Interviewer: The site features a loop tyrosine with several binder side chains gathered around it. The target is a gammaproteobacterial protein with a ribosomal RNA methyltransferase K/L-like domain, and the binder is a 68-residue helical miniprotein.

Target sequence: MFYSVLISPQAKSAYFHEYQSVALKELSLVLGTQSFEIKTVAGMDFIEIDCKASDCEAIARLSFVLGIFERTDKGLIPLDCESKFLLHPDFVFGSKFKGKTNEHLTQLLLNLALHYVQPIKGQKLKLLDPMCGRATTLLWALRYGLEARGIEQDERAIEDVKRNLKKWTKLHRQKHQFKDGFIGKANKQGKGQFLDFKLETCGFRMIQGDAREASNIIKNEKFNIIASDLPYGVQHFTTDKTRNPLAVLEQCAQAWVSMLQPGGVIVLAFNRYIPKRNELLACFERHGVRALDFSAEHRMSESIVRDIVVLQK

Starting binder: MTREAIVRMQEQAKEHYEQAGKDDEFVRMEFFVTMYVADENGLLEEVEAFIAGVNPQLLEELQEVFNS

Predicted complex (target, then binder):
């Protein structure tokens, strides 16, 4: 059947000039690699496809998709294939924080992880974001029905997230439980502060701490997915200020891979200048994961060229 | 990486600085990345002089992390 897939105008904010290229790469997760035609009409970009009607639900969940239309002799008919996510979209798209991870990029990271992960039959998938910022990835994980954990060094992050969750749960009458406090005794610089946000079938815990210490902070849990948007420099990686991203990333890689289930996936967005793609891959590959053949290079500015790596245990 | 590319990096970061100020995270990241790439290419002192001309306090704050 013939469909036209409308690319969200928000994809330009996420992927800049490369938004069409990134969209096609993500679409290939569902339809396989092939030549896709893009038609632009009145500033709206449509990907023209021929696929099974059963593929449309998966396509509707892609990060760039605003809508899907069936092409007919009488014109375009919008499909009612709304993605059935938990949580109102405001939980992800309605929160505005300085330096917040882009919501579409985060969804792309999850879609990549879910495509490659080898799930354990009958088990709910678990996601770790060891540099979770203001919890955009964690909230996307809940929208997908995943159990999640997050680590963030910034002591203000938990209160910022809690404030926004209180706003959205009240506005949308979202059934939930909050819990906050400290894990064990408080130590230097407020380590161990946490926030739980629980829905009926899944939840997340967010812990203030150092990403290098992830396996010590989150004991006795293994993850199917590790997904994170890395800082565009070494600032805010850890409690230590350093210009050497590879030393920090080596310690992160050791800890993070140790927490990954066999067949589990690591998906990272990063700035290719710091670190270089090959150096980032080498850091993780030394610990028993292998790089998969995926990249989504997109230039945000002269000094910021974002890319994505996918690694699997 | 060419000297010309590093000059474009610092000039664009300055343009963004003029719009958003020294506390904007994206601006700070652009200058930091520019310093990092410049150091790899033997041009750090030149970029530091450029940043000092833009905002000496910003340079001081970036150097605190860069030299740690």
């Amino acid at each position: 059947m013939f469909y036209s897939v409308l690319i969200s105008p928000q994809a330009k904010s996420a992927y800049f000039h490369e938004y069409q290229s990134v969209a096609l790469k993500e679409l290939s997760l569902v339809l396989g690699t092939q030549s896709f035609e893009i038609k632009t009409v009145a500033g709206m970009d449509f990907i023209e496809i021929d696929c099974k009607a059963s593929d449309c639900e998966a396509i509707a969940r892609l990060s760039f998709v605003l809508g899907i239309f069936e092409r007919t002799d009488k014109g375009l008919i919008p499909l009612d294939c709304e993605s059935k996510f938990l949580l109102h979209p405001d939980f992800v798209f309605g929160s505005k924080f300085k330096g917040k991870t882009n919501e579409h990029l985060t969804q792309l990271l999850l879609n990549l992880a879910l495509h490659y992960v080898q799930p354990i039959k009958g088990q709910k998938l678990k996601l770790l974001d060891p540099m979770c910022g203001r919890a955009t990835t964690l909230l996307w994980a809940l929208r997908y029905g995943l159990e999640a954990r997050g680590i963030e060094q910034d002591e203000r992050a938990i209160e910022d997230v809690k404030r926004n969750l209180k706003k959205w749960t009240k506005l949308h009458r979202q059934k939930h439980q909050f819990k906050d406090g400290f894990i064990g005794k408080a130590n230097k610089q407020g380590k161990g502060q946490f926030l739980d946000f629980k829905l009926e079938t899944c939840g997340f815990r967010m812990i203030q701490g150092d990403a290098r210490e992830a396996s010590n902070i989150i004991k006795n849990e293994k993850f199917n997915i590790i997904a994170s948007d890395l800082p565009y420099g070494v600032q805010h990686f850890t409690t230590d200020k350093t210009r050497n991203p590879l030393a920090v990333l080596e310690q992160c890689a050791q800890a993070w891979v140790s927490m990954l289930q066999p067949g589990g996936v690591i998906v990272l967005a990063f700035n290719r200048y710091i670190p270089k793609r090959n150096e980032l891959l080498a850091c993780f590959e030394r610990h028993g994961v292998r790089a998969l053949d995926f990249s989504a290079e997109h230039r945000m500015s002269e000094s910021i060229v974002r890319d994505i790596v996918v690694l699997q245990k | 990486m060419t000297r010309e590319a590093i000059v474009r990096m610092q000039e664009q970061a300055k343009e963004h600085y003029e719009q958003a100020g020294k506390d904007d995270e994206f601006v700070r990241m652009e200058f930091f990345v520019t310093m990092y790439v410049a150091d790899e290419n033997g041009l750090l002192e030149e970029v530091e002089a450029f940043i000092a001309g833009v905002n000496p306090q910003l340079l001081e704050e970036l150097q605190e992390v860069f030299n740690s």

How does the binder sit?

Designer: That tyrosine, the target's Y273, meets binder residues M1, M9, V33 and V37. The binder's first two helices also lie against the target's M300 to I304 loop, and its fourth reaches K241 and R243. All structures and outcomes here are computed, and none comes from an assay.

Interviewer: Take the binder replacements R8M, D23E and E25N. R8, in helix 1, forms a salt bridge with the target's E302, D23 has no steady contact, and E25 grazes the target's H236. Does predicted binding rise?

Designer: No, it falls sharply, and no reliable pose emerges. Methionine cannot keep the salt bridge, a plausible cost, but the three replacements can't be separated.

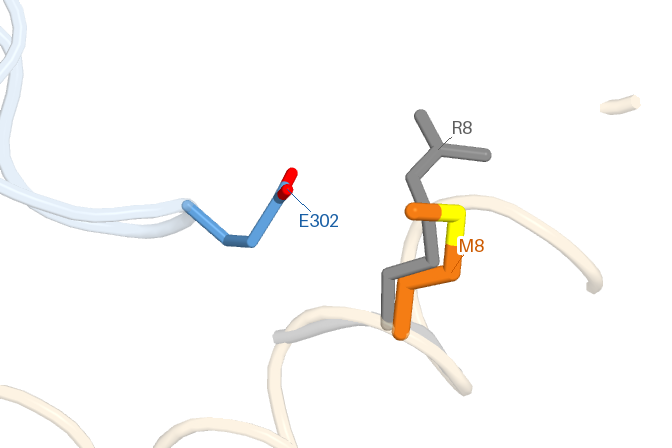
R8M overlaid on the earlier pose by the target's E302, with the old side chain gray, the new one orange and the target blue. Dashes in these pictures mark polar contacts in a single prediction; a bond that most other predictions lack is treated as absent in the text.

Interviewer: Next, Q12D, E25D and E45D. Q12, in helix 1, rests against the target's S301 and E302 and hydrogen-bonds to the E302 backbone. E25 skims H236, and E45 has no lasting contact. Is this design predicted to bind better or worse than the start?

Designer: Much worse, with no dependable placement. All three side chains get shorter, and this design alone can't show which matters.

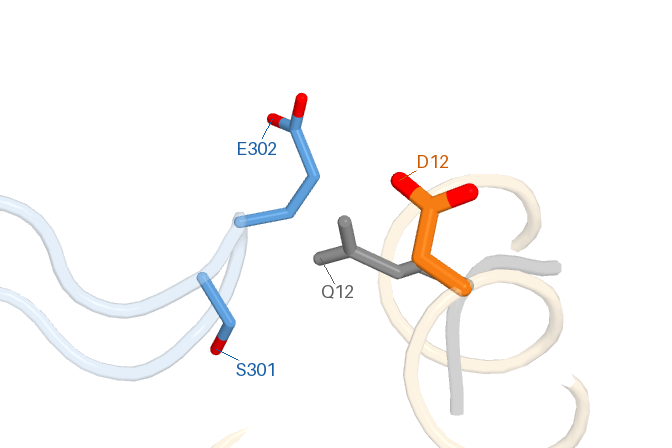
Q12D overlaid on the earlier pose, beside the target's S301 and E302.

Interviewer: Now Q12L, at the same position, with L62F and E64Q in helix 4. L62 has no steady contact, while E64 pairs with the target's K241. Is predicted binding worse?

Designer: Yes, far worse, and the pose is uncertain. Leucine's side chain can't hydrogen-bond, and glutamine lacks the charge for a salt bridge. Either loss, or the bulkier phenylalanine, could contribute.

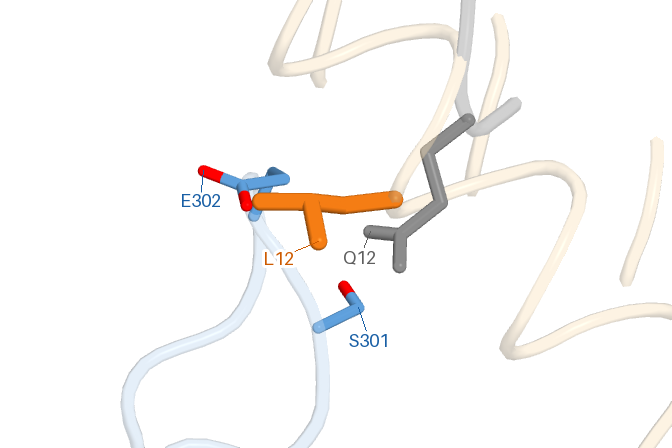
Q12L overlaid on the earlier pose, near the target's S301 and E302.

Interviewer: What about E25R, F26L and V65P? Besides E25's light contact, F26 in helix 2 lies against the target's M300, S301 and I304, and V65 in helix 4 brushes Q235 and K241 to R243. Is the modelled hold reduced?

Designer: Yes, greatly, leaving no trustworthy pose. Leucine offers less packing surface, proline disrupts helices, and arginine reverses a charge, so there are several suspects.

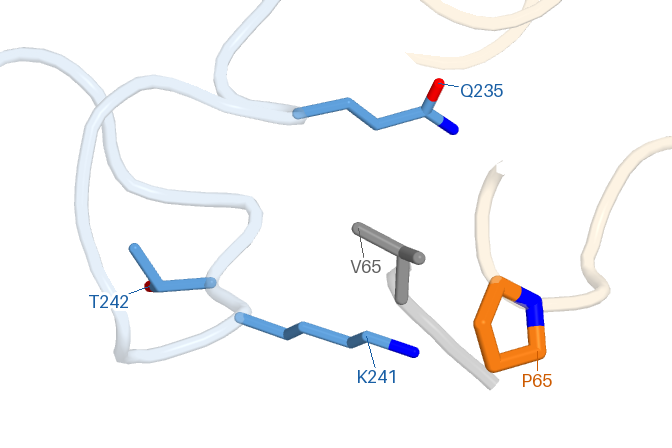
V65P overlaid on the earlier pose, with the target's Q235, K241 and T242.

Interviewer: Is binding predicted to be better with V65K alone, replacing that lightly touching valine?

Designer: No, far worse, and the binder finds no convincing position. A long, positive lysine may fit poorly beside the target's positive K241 and R243.

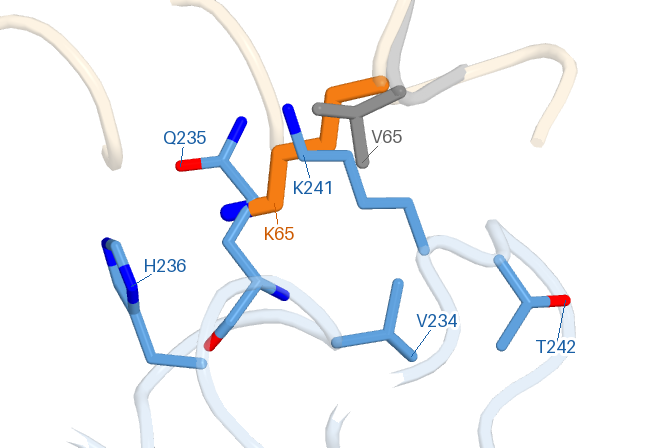
V65K overlaid on the earlier pose, among the target's V234, Q235, H236, K241 and T242.

Interviewer: The neighboring F66 rests on the target's R243. Does F66R reduce predicted binding?

Designer: Yes, steeply, with no clear pose. An aromatic face suits an arginine partner, whereas a second arginine probably brings repulsion. The start remains the best design so far.

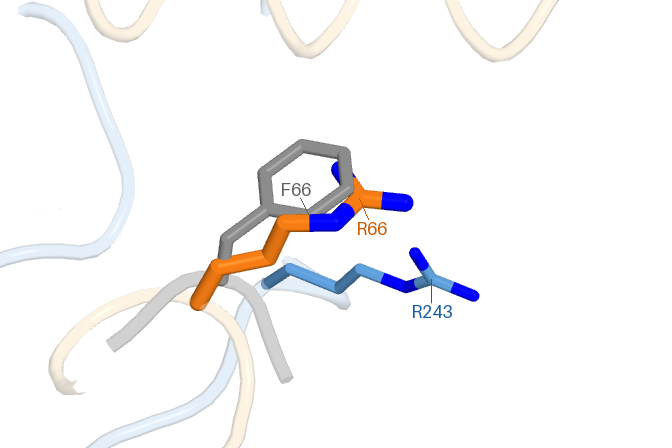
F66R overlaid on the earlier pose, next to the target's R243.

Interviewer: Consider Q12D by itself, where glutamine touches the target's S301 and E302. Does computed binding rise?

Designer: Yes, it rises, making this the best design so far. Aspartate keeps the backbone hydrogen bond and packing at E302, but no longer packs against S301. Its short, charged side chain may accept that bond well, though the contacts don't explain the gain. The earlier drop therefore seems to involve E25D, E45D or the combination.

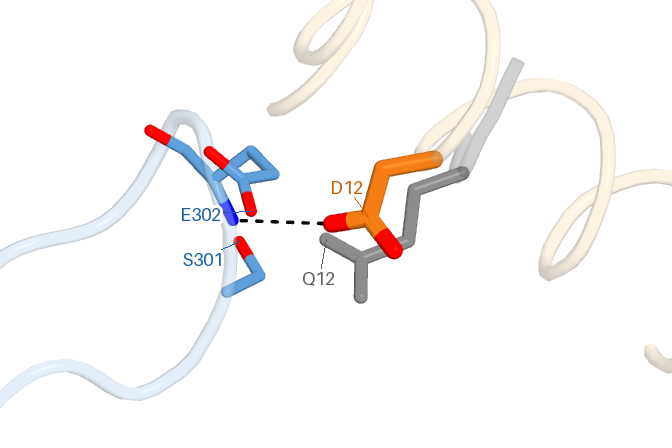
Q12D beside the target's S301 and E302.

Interviewer: With D12 carried forward, take P56A in helix 4, where proline makes no steady target contact. Better or worse, by prediction?

Designer: Much worse, without a credible pose. Contacts can't account for that. The proline may help set the start of helix 4 and so the binder's shape.

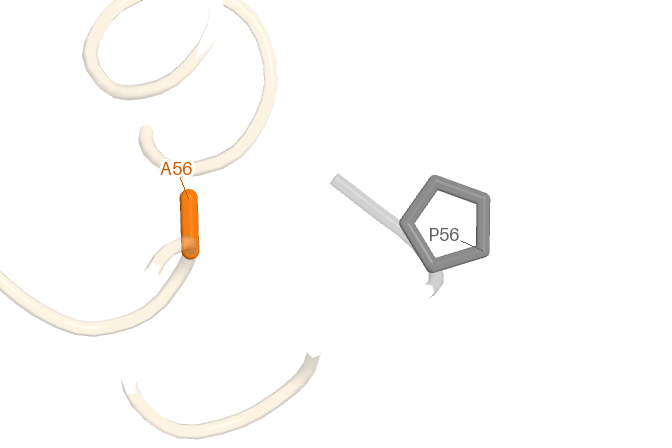
P56A overlaid on the earlier pose, with no target residue near enough to draw.

Interviewer: Is F66Y, at the ring lying on the target's R243, predicted to be worse?

Designer: No, it is about equivalent, so F66 stays. Tyrosine also rests on R243, suggesting that the ring matters and the hydroxyl adds little.

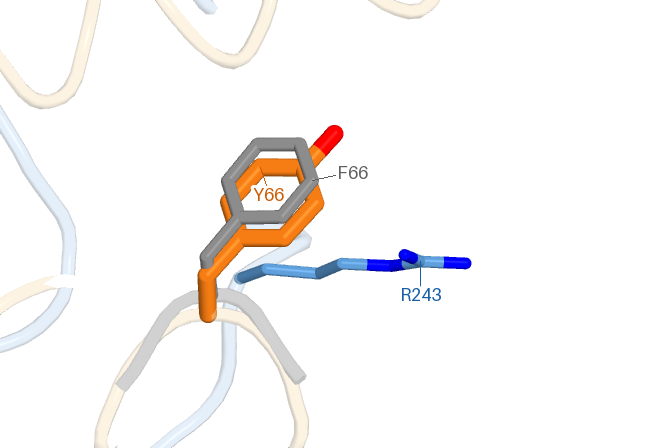
F66Y against the target's R243.

Interviewer: Now Q10M, M29Q and A38G. In the best design so far, M29 in helix 2 contacts the target's Y232, G233 and H236, while Q10 and A38 have no steady partners. Does the predicted hold weaken?

Designer: No, it becomes firmer, and all three are carried forward. Q29 lies against Y232 and I304, the binder's E30 gains packing on I304, and M10 and G38 still lack steady contacts. Helix 2 may settle more snugly against that loop, but no single replacement can be credited.

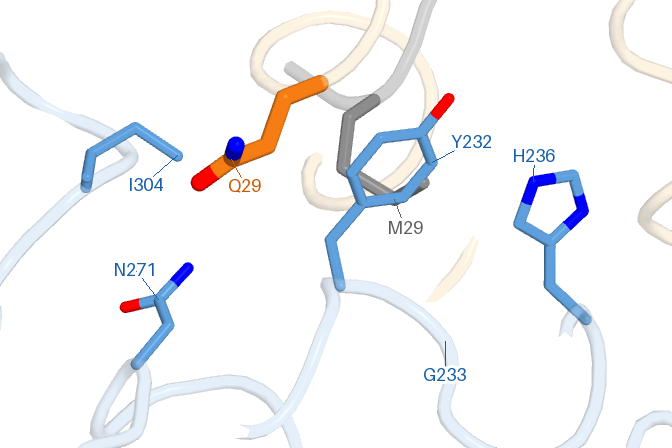
M29Q among the target's Y232, G233, H236, N271 and I304.

Interviewer: Then M9L, H16R and R28M. M9, in helix 1, touches the target's Y273, E302 and S303. H16 only grazes S301, and R28 grazes Y232. Is modelled binding better?

Designer: No, worse. L9 keeps E302 and S303 but loses Y273, R16 meets M300, and M28 still only skims Y232. The binder's R8 also loses its packing and salt bridge with E302, and F26 loses S301. Leucine may lack methionine's reach, though any of the three could shift the fit.

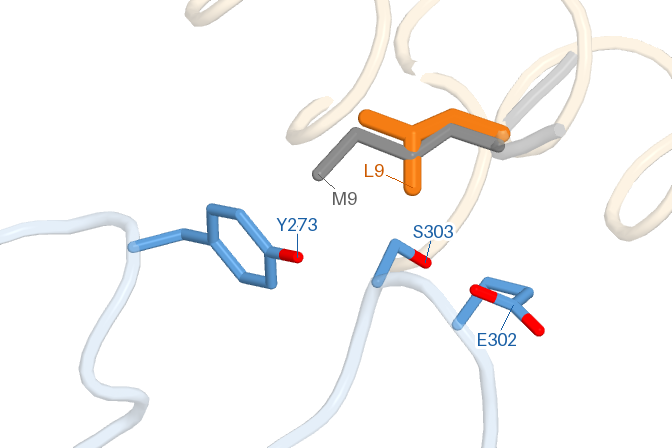
M9L with the target's Y273, E302 and S303.

Interviewer: F26E, Q29S and Y36V all fall in helix 2. F26 covers the target's M300, S301 and I304, Q29 meets Y232 and I304, and Y36 lies on P245 and I274. Do they reduce predicted binding?

Designer: Yes, severely, and no pose is dependable. Together they remove two rings, shorten a third side chain and put a charge by a hydrophobic patch, probably sacrificing much of the packing.

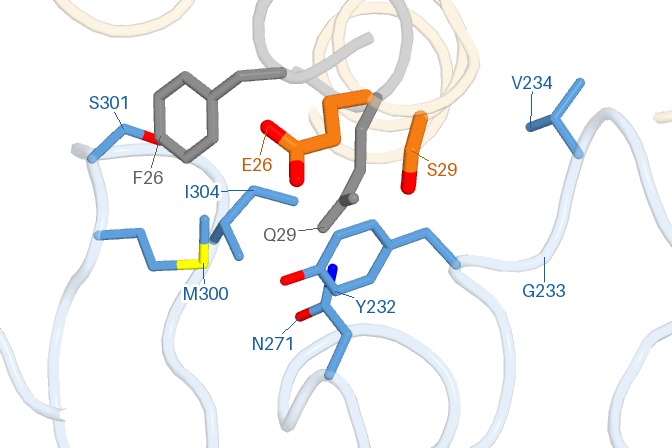
Q29S and F26E near the target's Y232, M300, S301 and I304.

Interviewer: Take E30S, D39Y and E64Y. E30 hydrogen-bonds to the target's S301 and touches I304, D39 forms a salt bridge with R243, and E64 by now only brushes K241. Does computed binding rise?

Designer: No, it falls a long way, with the placement unresolved. Serine may be too short to reach S301, and the tyrosines remove negative charges facing a positive loop. Their separate effects are unknown.

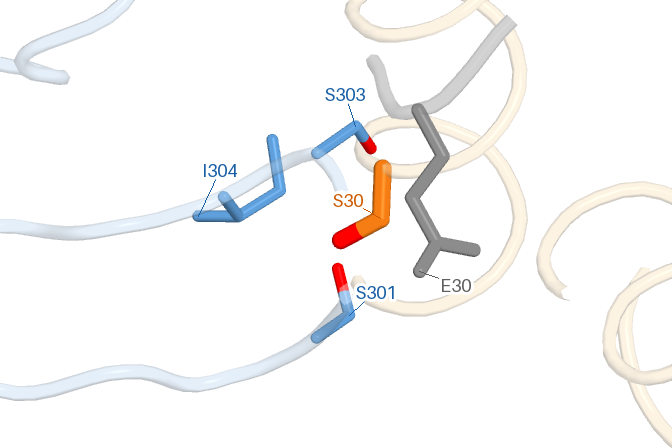
E30S overlaid on the earlier pose, near the target's S301, S303 and I304.

Interviewer: And S68M? That serine at the binder's tail touches the target's K241. Better or worse in the prediction?

Designer: Neither, it's about the same, so S68 stays. Methionine reaches T242 as well as K241, but extra contact at a possibly mobile chain end may be worth little.

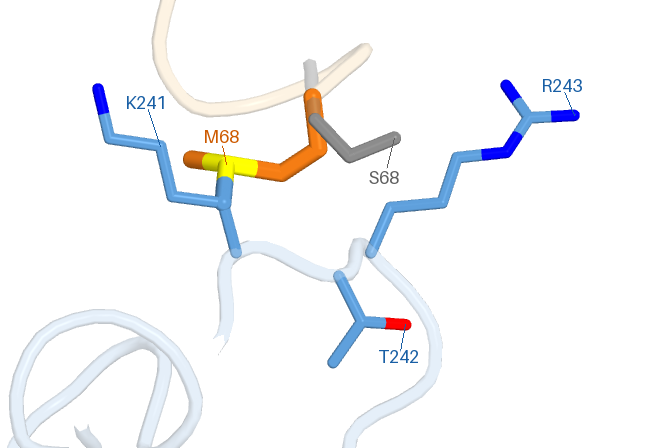
S68M by the target's K241, T242 and R243.

Interviewer: Which design is best overall?

Designer: The one carrying Q10M, Q12D, M29Q and A38G. It is predicted to bind far better than the start, with a confidently modelled interface.

Final binder: MTREAIVRMMEDAKEHYEQAGKDDEFVRQEFFVTMYVGDENGLLEEVEAFIAGVNPQLLEELQEVFNS

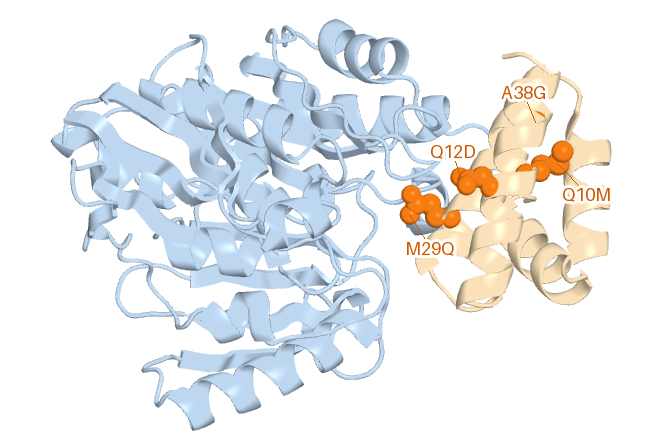
The whole final complex, with the target pale blue, the binder pale orange and the changed side chains as orange spheres.

Interviewer: What does this target want from a binder?

Designer: The predictions favor hydrophobic packing bordered by polar partners. The binder's M1, M9, V33 and V37 surround the target's Y273, while aromatic F26 covers M300 and I304, and F32 and Y36 meet I274. Binder position 12 favors aspartate at the E302 backbone, with Q29 packing on Y232 and I304, and E30 bonding to S301. Binder charges R8, D39 and E40 complement E302, R243 and K276, respectively, and position 66 suits an aromatic ring against R243.

Many of these roles rest on modelled contacts or grouped replacements. The predictions argue against shrinking helix 2's packing residues together, against positive side chains at binder positions 65 and 66, and against assuming that a residue away from the interface, such as P56, is free to change.